# Substitutions in a nanobody against a Schlafen AlbA-2 protein

The target, from a Bacteroidota Schlafen AlbA-2 domain-containing protein: MITANDIKLLVALGEGYNAEFKVSVPSKVRELTEEVCAFANAAGGVLLLGVNDANEIKGISIDNVKRSAIQNSLGDISPHLTCSINLIEVDGKTIGVIEVPSGPNKPYVL

The starting nanobody: DVQLVESGGGLVQPGGSLRLSCAASESLLNMPIMAWYRQGPGEQRELVAVINIGGKTAYADSVKGRFTISRDNAKNMVYLLMSNLRPEDTAVYYCNRIPYRPWGQGTQVTVSS

This is the structural model for those sequences.
Amino acid sequence: MITANDIKLLVALGEGYNAEFKVSVPSKVRELTEEVCAFANAAGGVLLLGVNDANEIKGISIDNVKRSAIQNSLGDISPHLTCSINLIEVDGKTIGVIEVPSGPNKPYVL
Amino acid sequence: DVQLVESGGGLVQPGGSLRLSCAASESLLNMPIMAWYRQGPGEQRELVAVINIGGKTAYADSVKGRFTISRDNAKNMVYLLMSNLRPEDTAVYYCNRIPYRPWGQGTQVTVSS
Repeated sequence: MITANDIKLLVALGEGYNAEFKVSVPSKVRELTEEVCAFANAAGGVLLLGVNDANEIKGISIDNVKRSAIQNSLGDISPHLTCSINLIEVDGKTIGVIEVPSGPNKPYVL
Repeated sequence: DVQLVESGGGLVQPGGSLRLSCAASESLLNMPIMAWYRQGPGEQRELVAVINIGGKTAYADSVKGRFTISRDNAKNMVYLLMSNLRPEDTAVYYCNRIPYRPWGQGTQVTVSS
């Protein structure tokens, strides 16, 4: 499980091939799930929600309804991909974390 | 499955140096983010260094300026050069990828006079 200190180092490393930062939770949950599929079809990756384009930890606010909608959308990926959103406190700010494996049964589709 | 095998640990005096190695059973090109972690006695495992496929690095504050992570994609090796070692660096050191795989056995580093 990724920890708060892991998040800080990943943010310091910056966005790249296998790390995507979003400042807020997208209004369309499908956008997140499409990026998860892309990571699963490649080498895997980490999505961080609550980090802006300047690599600053801003945090998100997310209720149980939105969290469940994201988790349900991840469950719609076919074939099945074991993947979830976790909320991690980093210096008093909530960061959403989706760790995406490189899937063994490519291709993954939504 | 990818296997990652750590080696190069040992007993060293404060101020000394060690180079740890992590051998991957598959291409590092499929592991764009590689990392070293450590776990001291009774402590939680902590990330100390991370490197991406392009060679960009980041370090925990506790090891900045003393530790250098590197990767050799052609040889499927990741290294951690540790210098100016301190007793608080005593730990089992693990390499992994992010997103992570099951942990290996690690390699013990003991810094003691």

The target's site includes a largely hydrophobic helix (D6, L9, L10, A12, L13) and loops bearing I2, Y17, N18 and A43 to G45. Numbering is sequential along each chain, not by antibody convention.

All structures and binding changes here are computed predictions, not measurements. Each round alters the reference, the best design so far. Residues are the nanobody's unless assigned to the target.

## Round 1: T to L at position 57, Y to F at position 100

Problem: T57 grazes target L13, and Y100 grazes target M1, I2 and E99. What should these substitutions do to binding?

Solution: Strengthen it, by prediction; both are kept. L57 remains marginal, F100 packs against target I2, and I53 meets target Y17. Losing the hydroxyl may suit that isoleucine, but neither substitution is tested separately here.

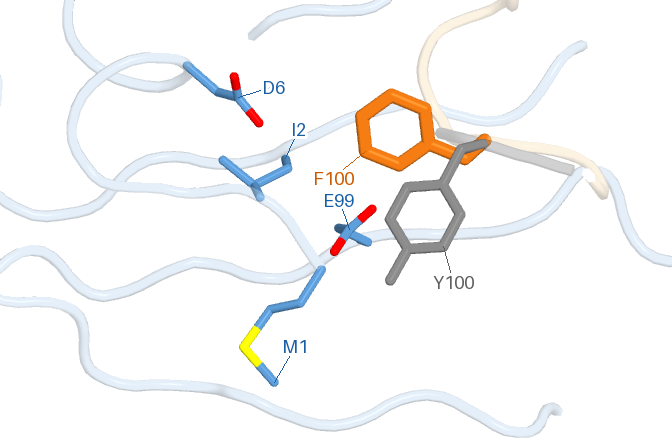
Y to F at position 100 near target I2 and E99, with the old side chain gray, the new orange and the target blue. Each close-up shows one of several predicted models, with close polar atoms joined by dashes; the text follows the consensus of the predictions, so the two can differ.

## Round 2: P to F at position 32

Problem: P32 rests on target Y17, N18 and A43. Is the variant a stronger or weaker binder?

Solution: A weaker one, as modelled. F32 retains only target A43, and A58 leaves target A12. The larger ring apparently fits poorly in this background.

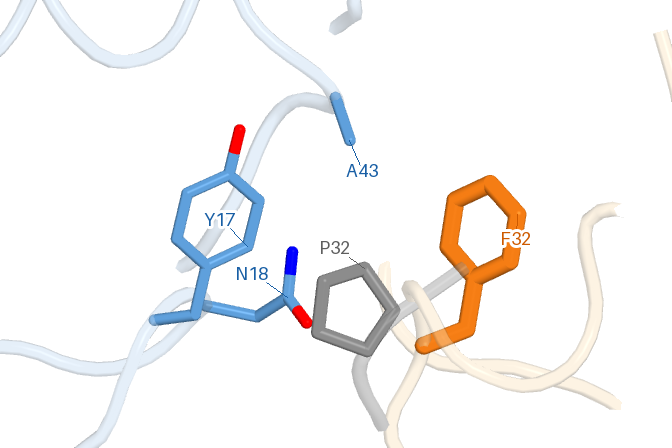
F32 replacing proline, near target Y17, N18 and A43.

## Round 3: G to Y at position 54, F to L at position 100

Problem: G54 skims target Y17; F100 contacts target I2. Does the variant bind more or less avidly?

Solution: Less avidly, by prediction. Y54 reaches target Y17, L100 contacts target M1, I2 and E99, and Y37 hydrogen-bonds to target D6. I53 loses target Y17, however, and the additions may not compensate.

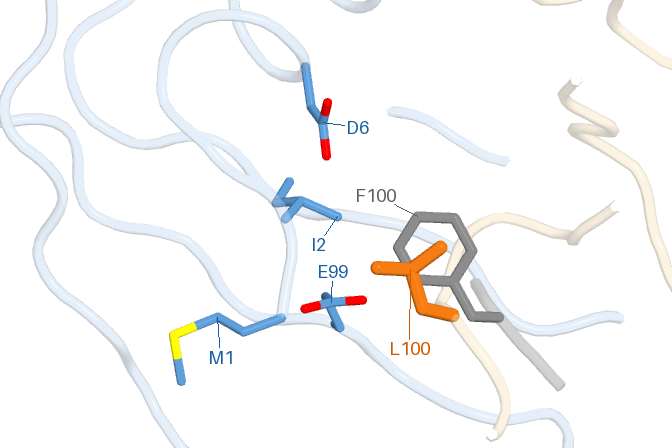
L100 replacing phenylalanine, near target M1, I2 and E99.

## Round 4: K to R at position 56

Problem: K56 lies against target L13 and hydrogen-bonds to its backbone. How might binding change?

Solution: It is predicted to strengthen, so R56 stays. Arginine keeps the packing without the hydrogen bond, and P32 leaves target A43. These contacts do not explain the gain.

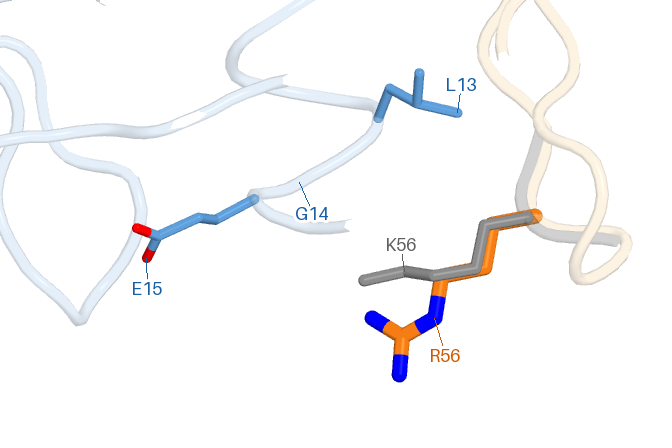
R56 replacing lysine, near target L13, G14 and E15.

## Round 5: N to L at position 52, R to F at position 56

Problem: Both old residues contact target L13, and N52 also meets target Y17. Stronger binder or weaker?

Solution: Much weaker, by prediction, with no reliable placement on the target. This edge of the site may prefer polar side chains.

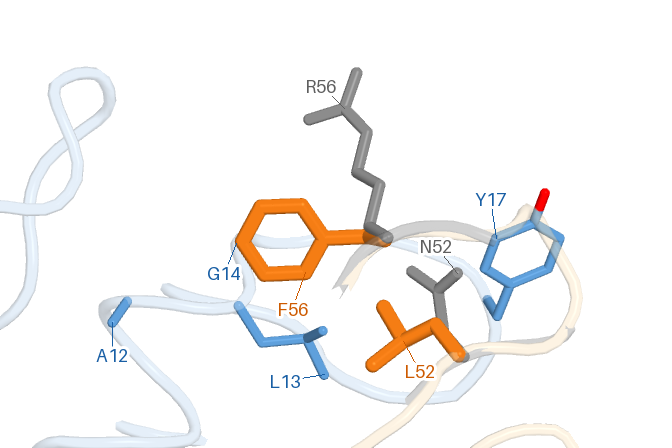
Substituted L52 and F56, overlaid on the earlier pose near target L13 and Y17.

## Round 6: P to G at position 99, F to Y at position 100

Problem: P99 covers target G44 and G45; F100 meets target I2. Is binding more or less avid?

Solution: Far less avid in the model, which finds no dependable pose. Since the starting design docks with Y100, suspicion falls on glycine loosening CDR3, the third binding loop.

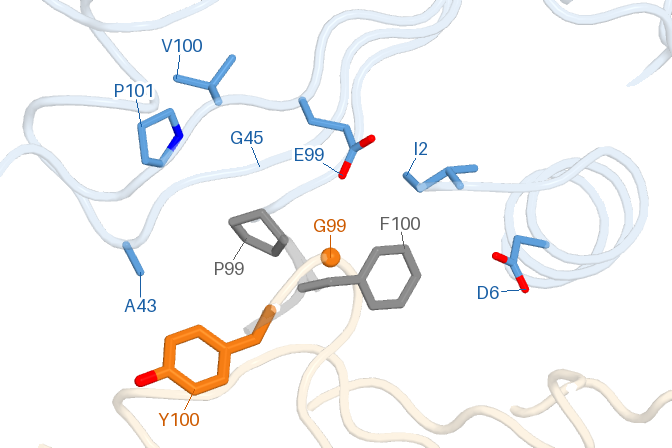
Substituted G99 and Y100, near target I2 and G45.

## Round 7: L to Y at position 57, A to Y at position 58

Problem: L57 brushes target L13; A58 sits against target A12 and L13. What effect would you expect?

Solution: A large predicted weakening, with the pose uncertain. Tyrosine may not fit where alanine's methyl group meets the helix.

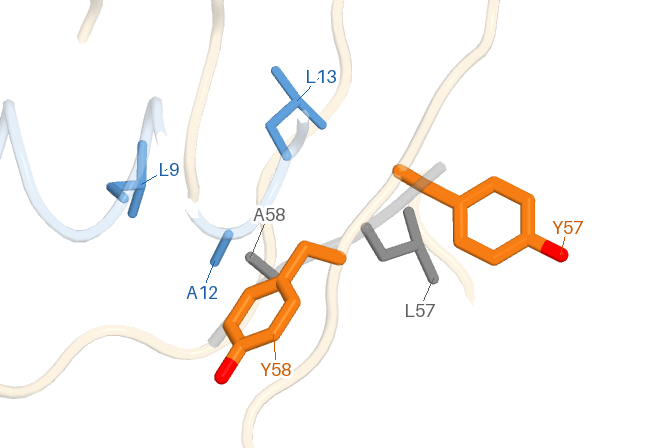
Substituted Y57 and Y58, near target L9, A12 and L13.

## Round 8: L to T at position 57

Problem: L57 only grazes target L13. Does reverting it give a stronger or weaker binder?

Solution: A much weaker one, as computed. T57 still grazes, but N52 leaves target Y17, and hydrogen bonds vanish from R97 to target A43 and from I98 to target N18. The effect seems indirect and may depend on the surrounding sequence.

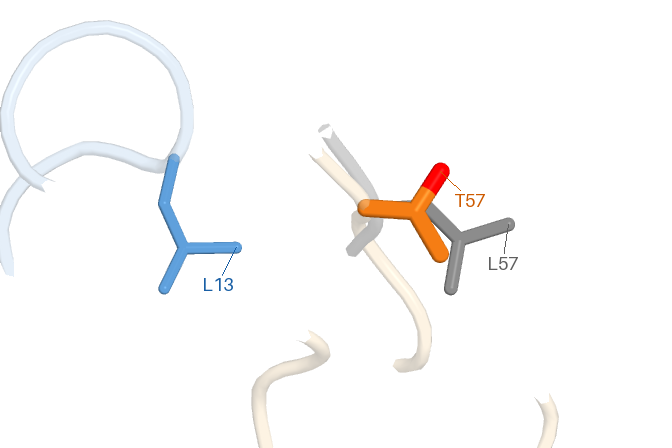
T57 replacing leucine, near target L13.

## Round 9: P to T at position 99, F to R at position 100

Problem: P99 lies on target G44 and G45, F100 on target I2. Will the variant bind more or less avidly?

Solution: Far less avidly, by prediction. T99 merely brushes target E99 and V100, R100 finds no lasting partner, and the three contacts lost in round 8 disappear again. This loop probably needs rigidity and nonpolar packing.

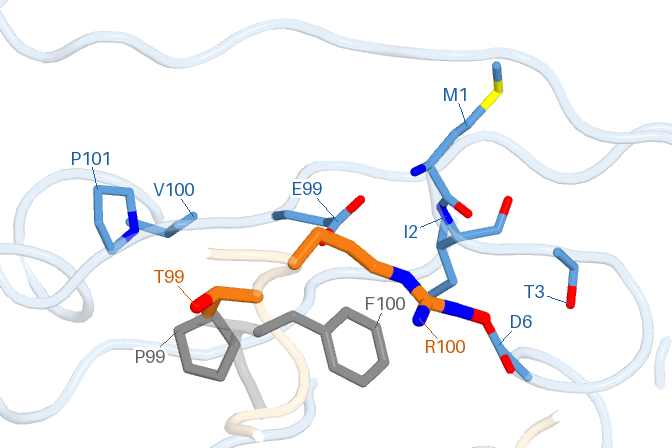
Substituted T99 and R100, near target I2, E99 and V100.

## Round 10: V to Y at position 50, N to M at position 52

Problem: V50 touches target L13; N52 touches target L13 and Y17. What should happen to binding?

Solution: Predicted binding falls sharply, and no trustworthy pose emerges. Tyrosine may crowd the helix, or the small polar asparagine may be missed.

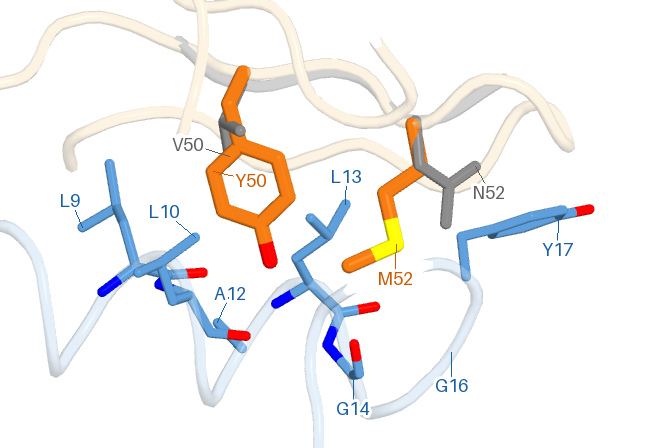
Substituted Y50 and M52, overlaid on the earlier pose near target L13 and Y17.

## Round 11: M to F at position 31

Problem: M31 has no consistent contact with the target. Is the variant stronger or weaker?

Solution: Weaker, as modelled. F31 has no consistent contact either, so the interface offers no explanation.

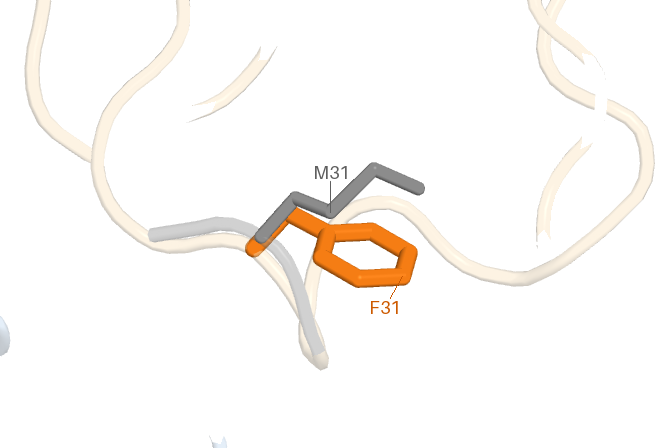
F31 replacing methionine, with no target residue close enough to draw.

## Round 12: P to F at position 32, V to L at position 50

Problem: P32 contacts target Y17 and N18; V50 contacts target L13. Is binding more or less avid?

Solution: More avid, by prediction; both substitutions enter the reference. L50 spans target L9, L10 and L13. M31 and F32 meet target A43, while the backbones of M31 and I33 hydrogen-bond to target N18. The three contacts from round 8 are lost. Because F32 alone hurt earlier, leucine's longer hydrophobic reach plausibly helps, though the two may cooperate.

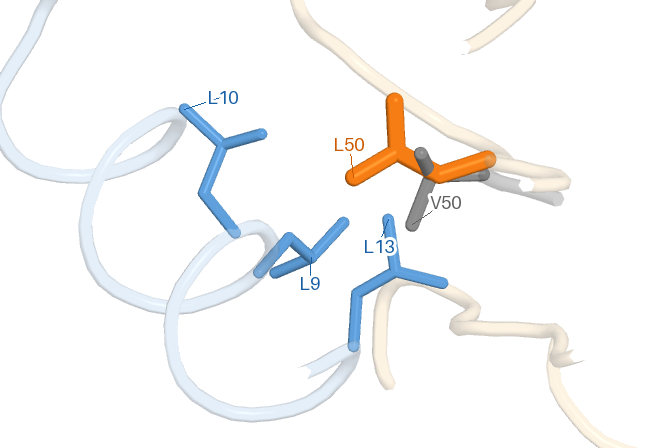
L50 replacing valine, near target L9, L10 and L13.

## Round 13: I to F at position 33

Problem: I33 packs against target L13 and N18, its backbone hydrogen-bonding to the latter. What would phenylalanine do to binding?

Solution: Weaken it greatly, in the model, leaving the placement uncertain. The ring is probably too bulky between helix and loop.

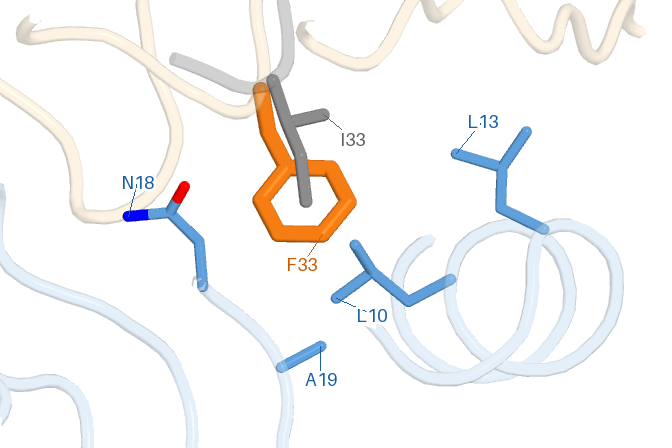
F33 replacing isoleucine, near target L13 and N18.

## Round 14: L to I at position 28, M to F at position 31, L to T at position 57

Problem: L28 lacks stable target contacts, M31 engages target Y17, N18 and A43, and L57 skims target L13. Stronger binder or weaker?

Solution: Neither; predicted binding is about equal, and the reference stands. F31 loses only target A43, I98 leaves target V46, and positions 28 and 57 stay peripheral. Perhaps T57 is tolerated because the contacts it previously disrupted are already gone.

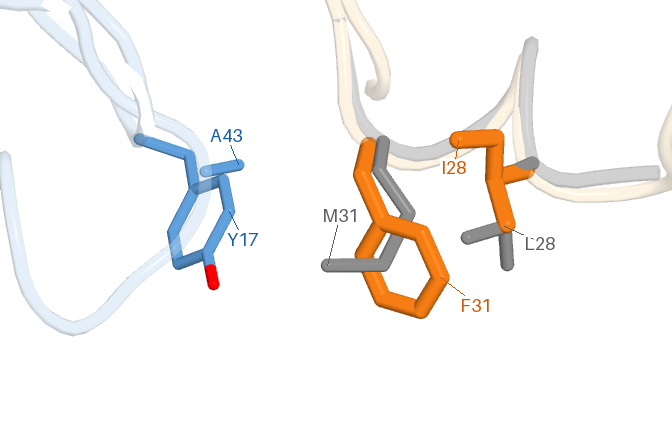
Substituted I28 and F31, with target Y17 and A43.

## Round 15: M to F at position 31, L to T at position 57, Y to I at position 59

Problem: M31 engages target Y17, N18 and A43; L57 and Y59 graze target L13 and L9, respectively. Does the variant bind more or less avidly?

Solution: More avidly, as computed; all three are kept. F31 retains just its backbone bond to target N18, T57 and I59 still graze, and A58 gains target L9. Comparison with round 14 suggests that I59 helps seat A58, although position 28 also differs.

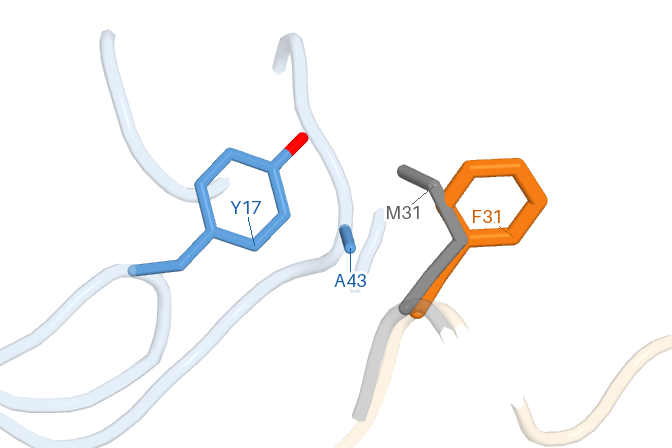
F31 replacing methionine, with target Y17 and A43.

## Round 16: F to Y at position 32, A to F at position 58

Problem: F32 meets target A43; A58 nestles against target L9, A12 and L13. How should binding respond?

Solution: It is predicted to drop steeply, without a credible pose. As in round 7, a ring at position 58 may collide with the helix.

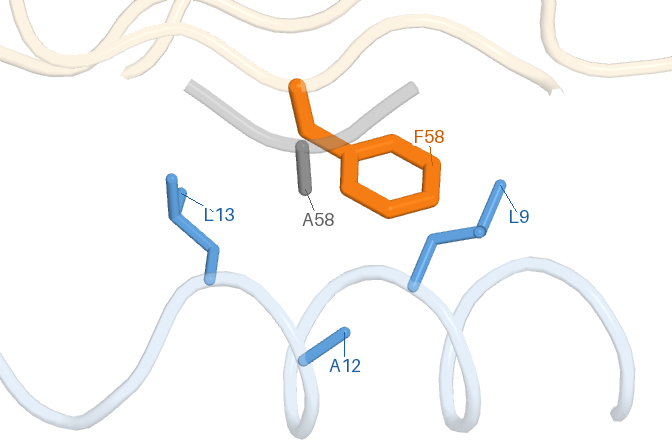
F58 replacing alanine, near target L9, A12 and L13.

## Round 17: F to L at position 32, I to F at position 33, F to K at position 100

Problem: F32 touches target A43, I33 target L13 and N18, and F100 target I2 and E99. Stronger binder or weaker?

Solution: Much weaker, by prediction, with no settled pose. F33 alone was damaging, so the other substitutions cannot be judged.

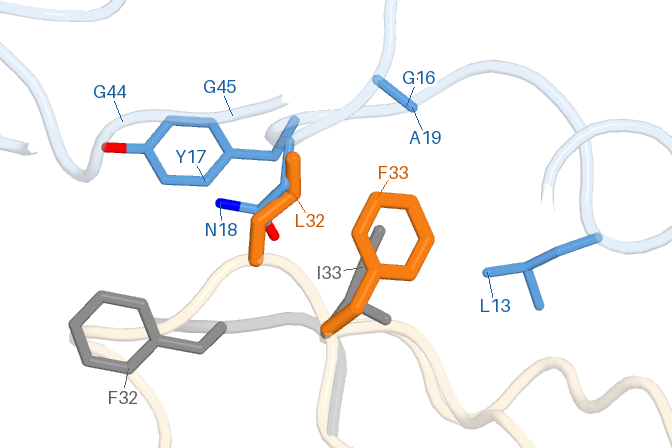
Substituted L32 and F33, overlaid on the earlier pose near target L13 and N18.

## Round 18: N to Y at position 52, I to R at position 53

Problem: N52 rests on target L13, I53 on target Y17. Is binding more or less avid?

Solution: Far less avid, as modelled. Y52 packs along target L13 to G16, hydrogen-bonding to the backbone, and F32 gains target Y17 and N18. But R53 disengages, P99 leaves target P101, and F31 and I33 lose their bonds to target N18. Those losses seemingly outweigh the gains.

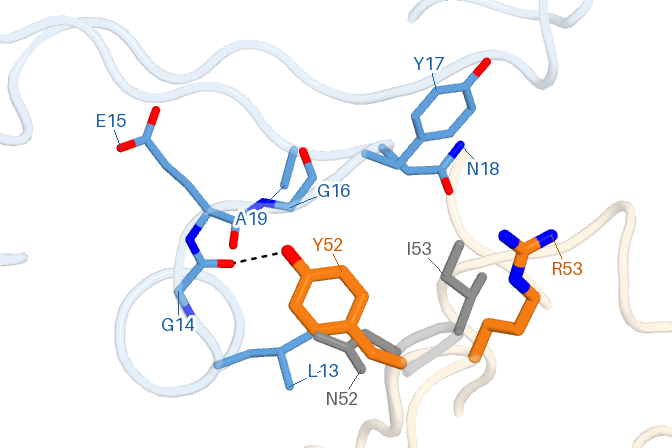
Substituted Y52 and R53, near target L13 through A19.

## What this target wants

The best design, from round 15, is predicted to bind far better than the start: DVQLVESGGGLVQPGGSLRLSCAASESLLNFFIMAWYRQGPGEQRELVALINIGGRTAIADSVKGRFTISRDNAKNMVYLLMSNLRPEDTAVYYCNRIPFRPWGQGTQVTVSS

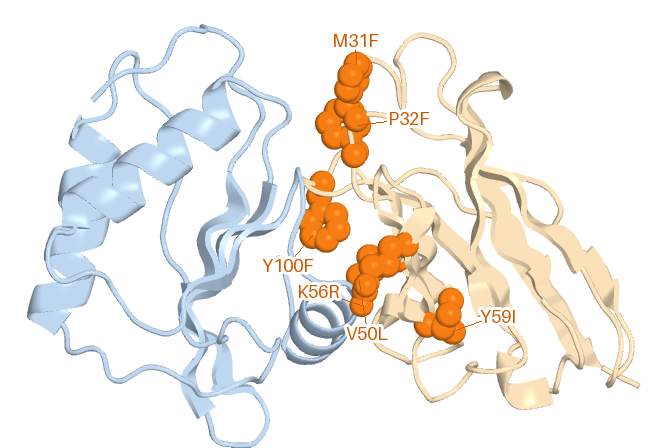
The final complex, with the target pale blue, the nanobody pale orange and side chains changed from the start as orange spheres.

The predictions favor covering the target's helical leucines with aliphatic side chains: I33, L47, L50, I98 and a small A58. Polar N52 and R56 flank target L13, I53 meets target Y17, and Y37 hydrogen-bonds to target D6. Along the loops, they favor backbone bonds from positions 31 and 33 to target N18, F32 on target A43 when paired with L50, rigid P99 over target G44 and G45, and nonpolar F100 against target I2.

They disfavor phenylalanine at position 33, and variants with rings at 50 or 58, charge at 100, or replacements for N52 or P99, although those come only in combinations. Extra contacts do not guarantee better predicted binding, and a substitution that hurts in one background can belong to an improvement in another.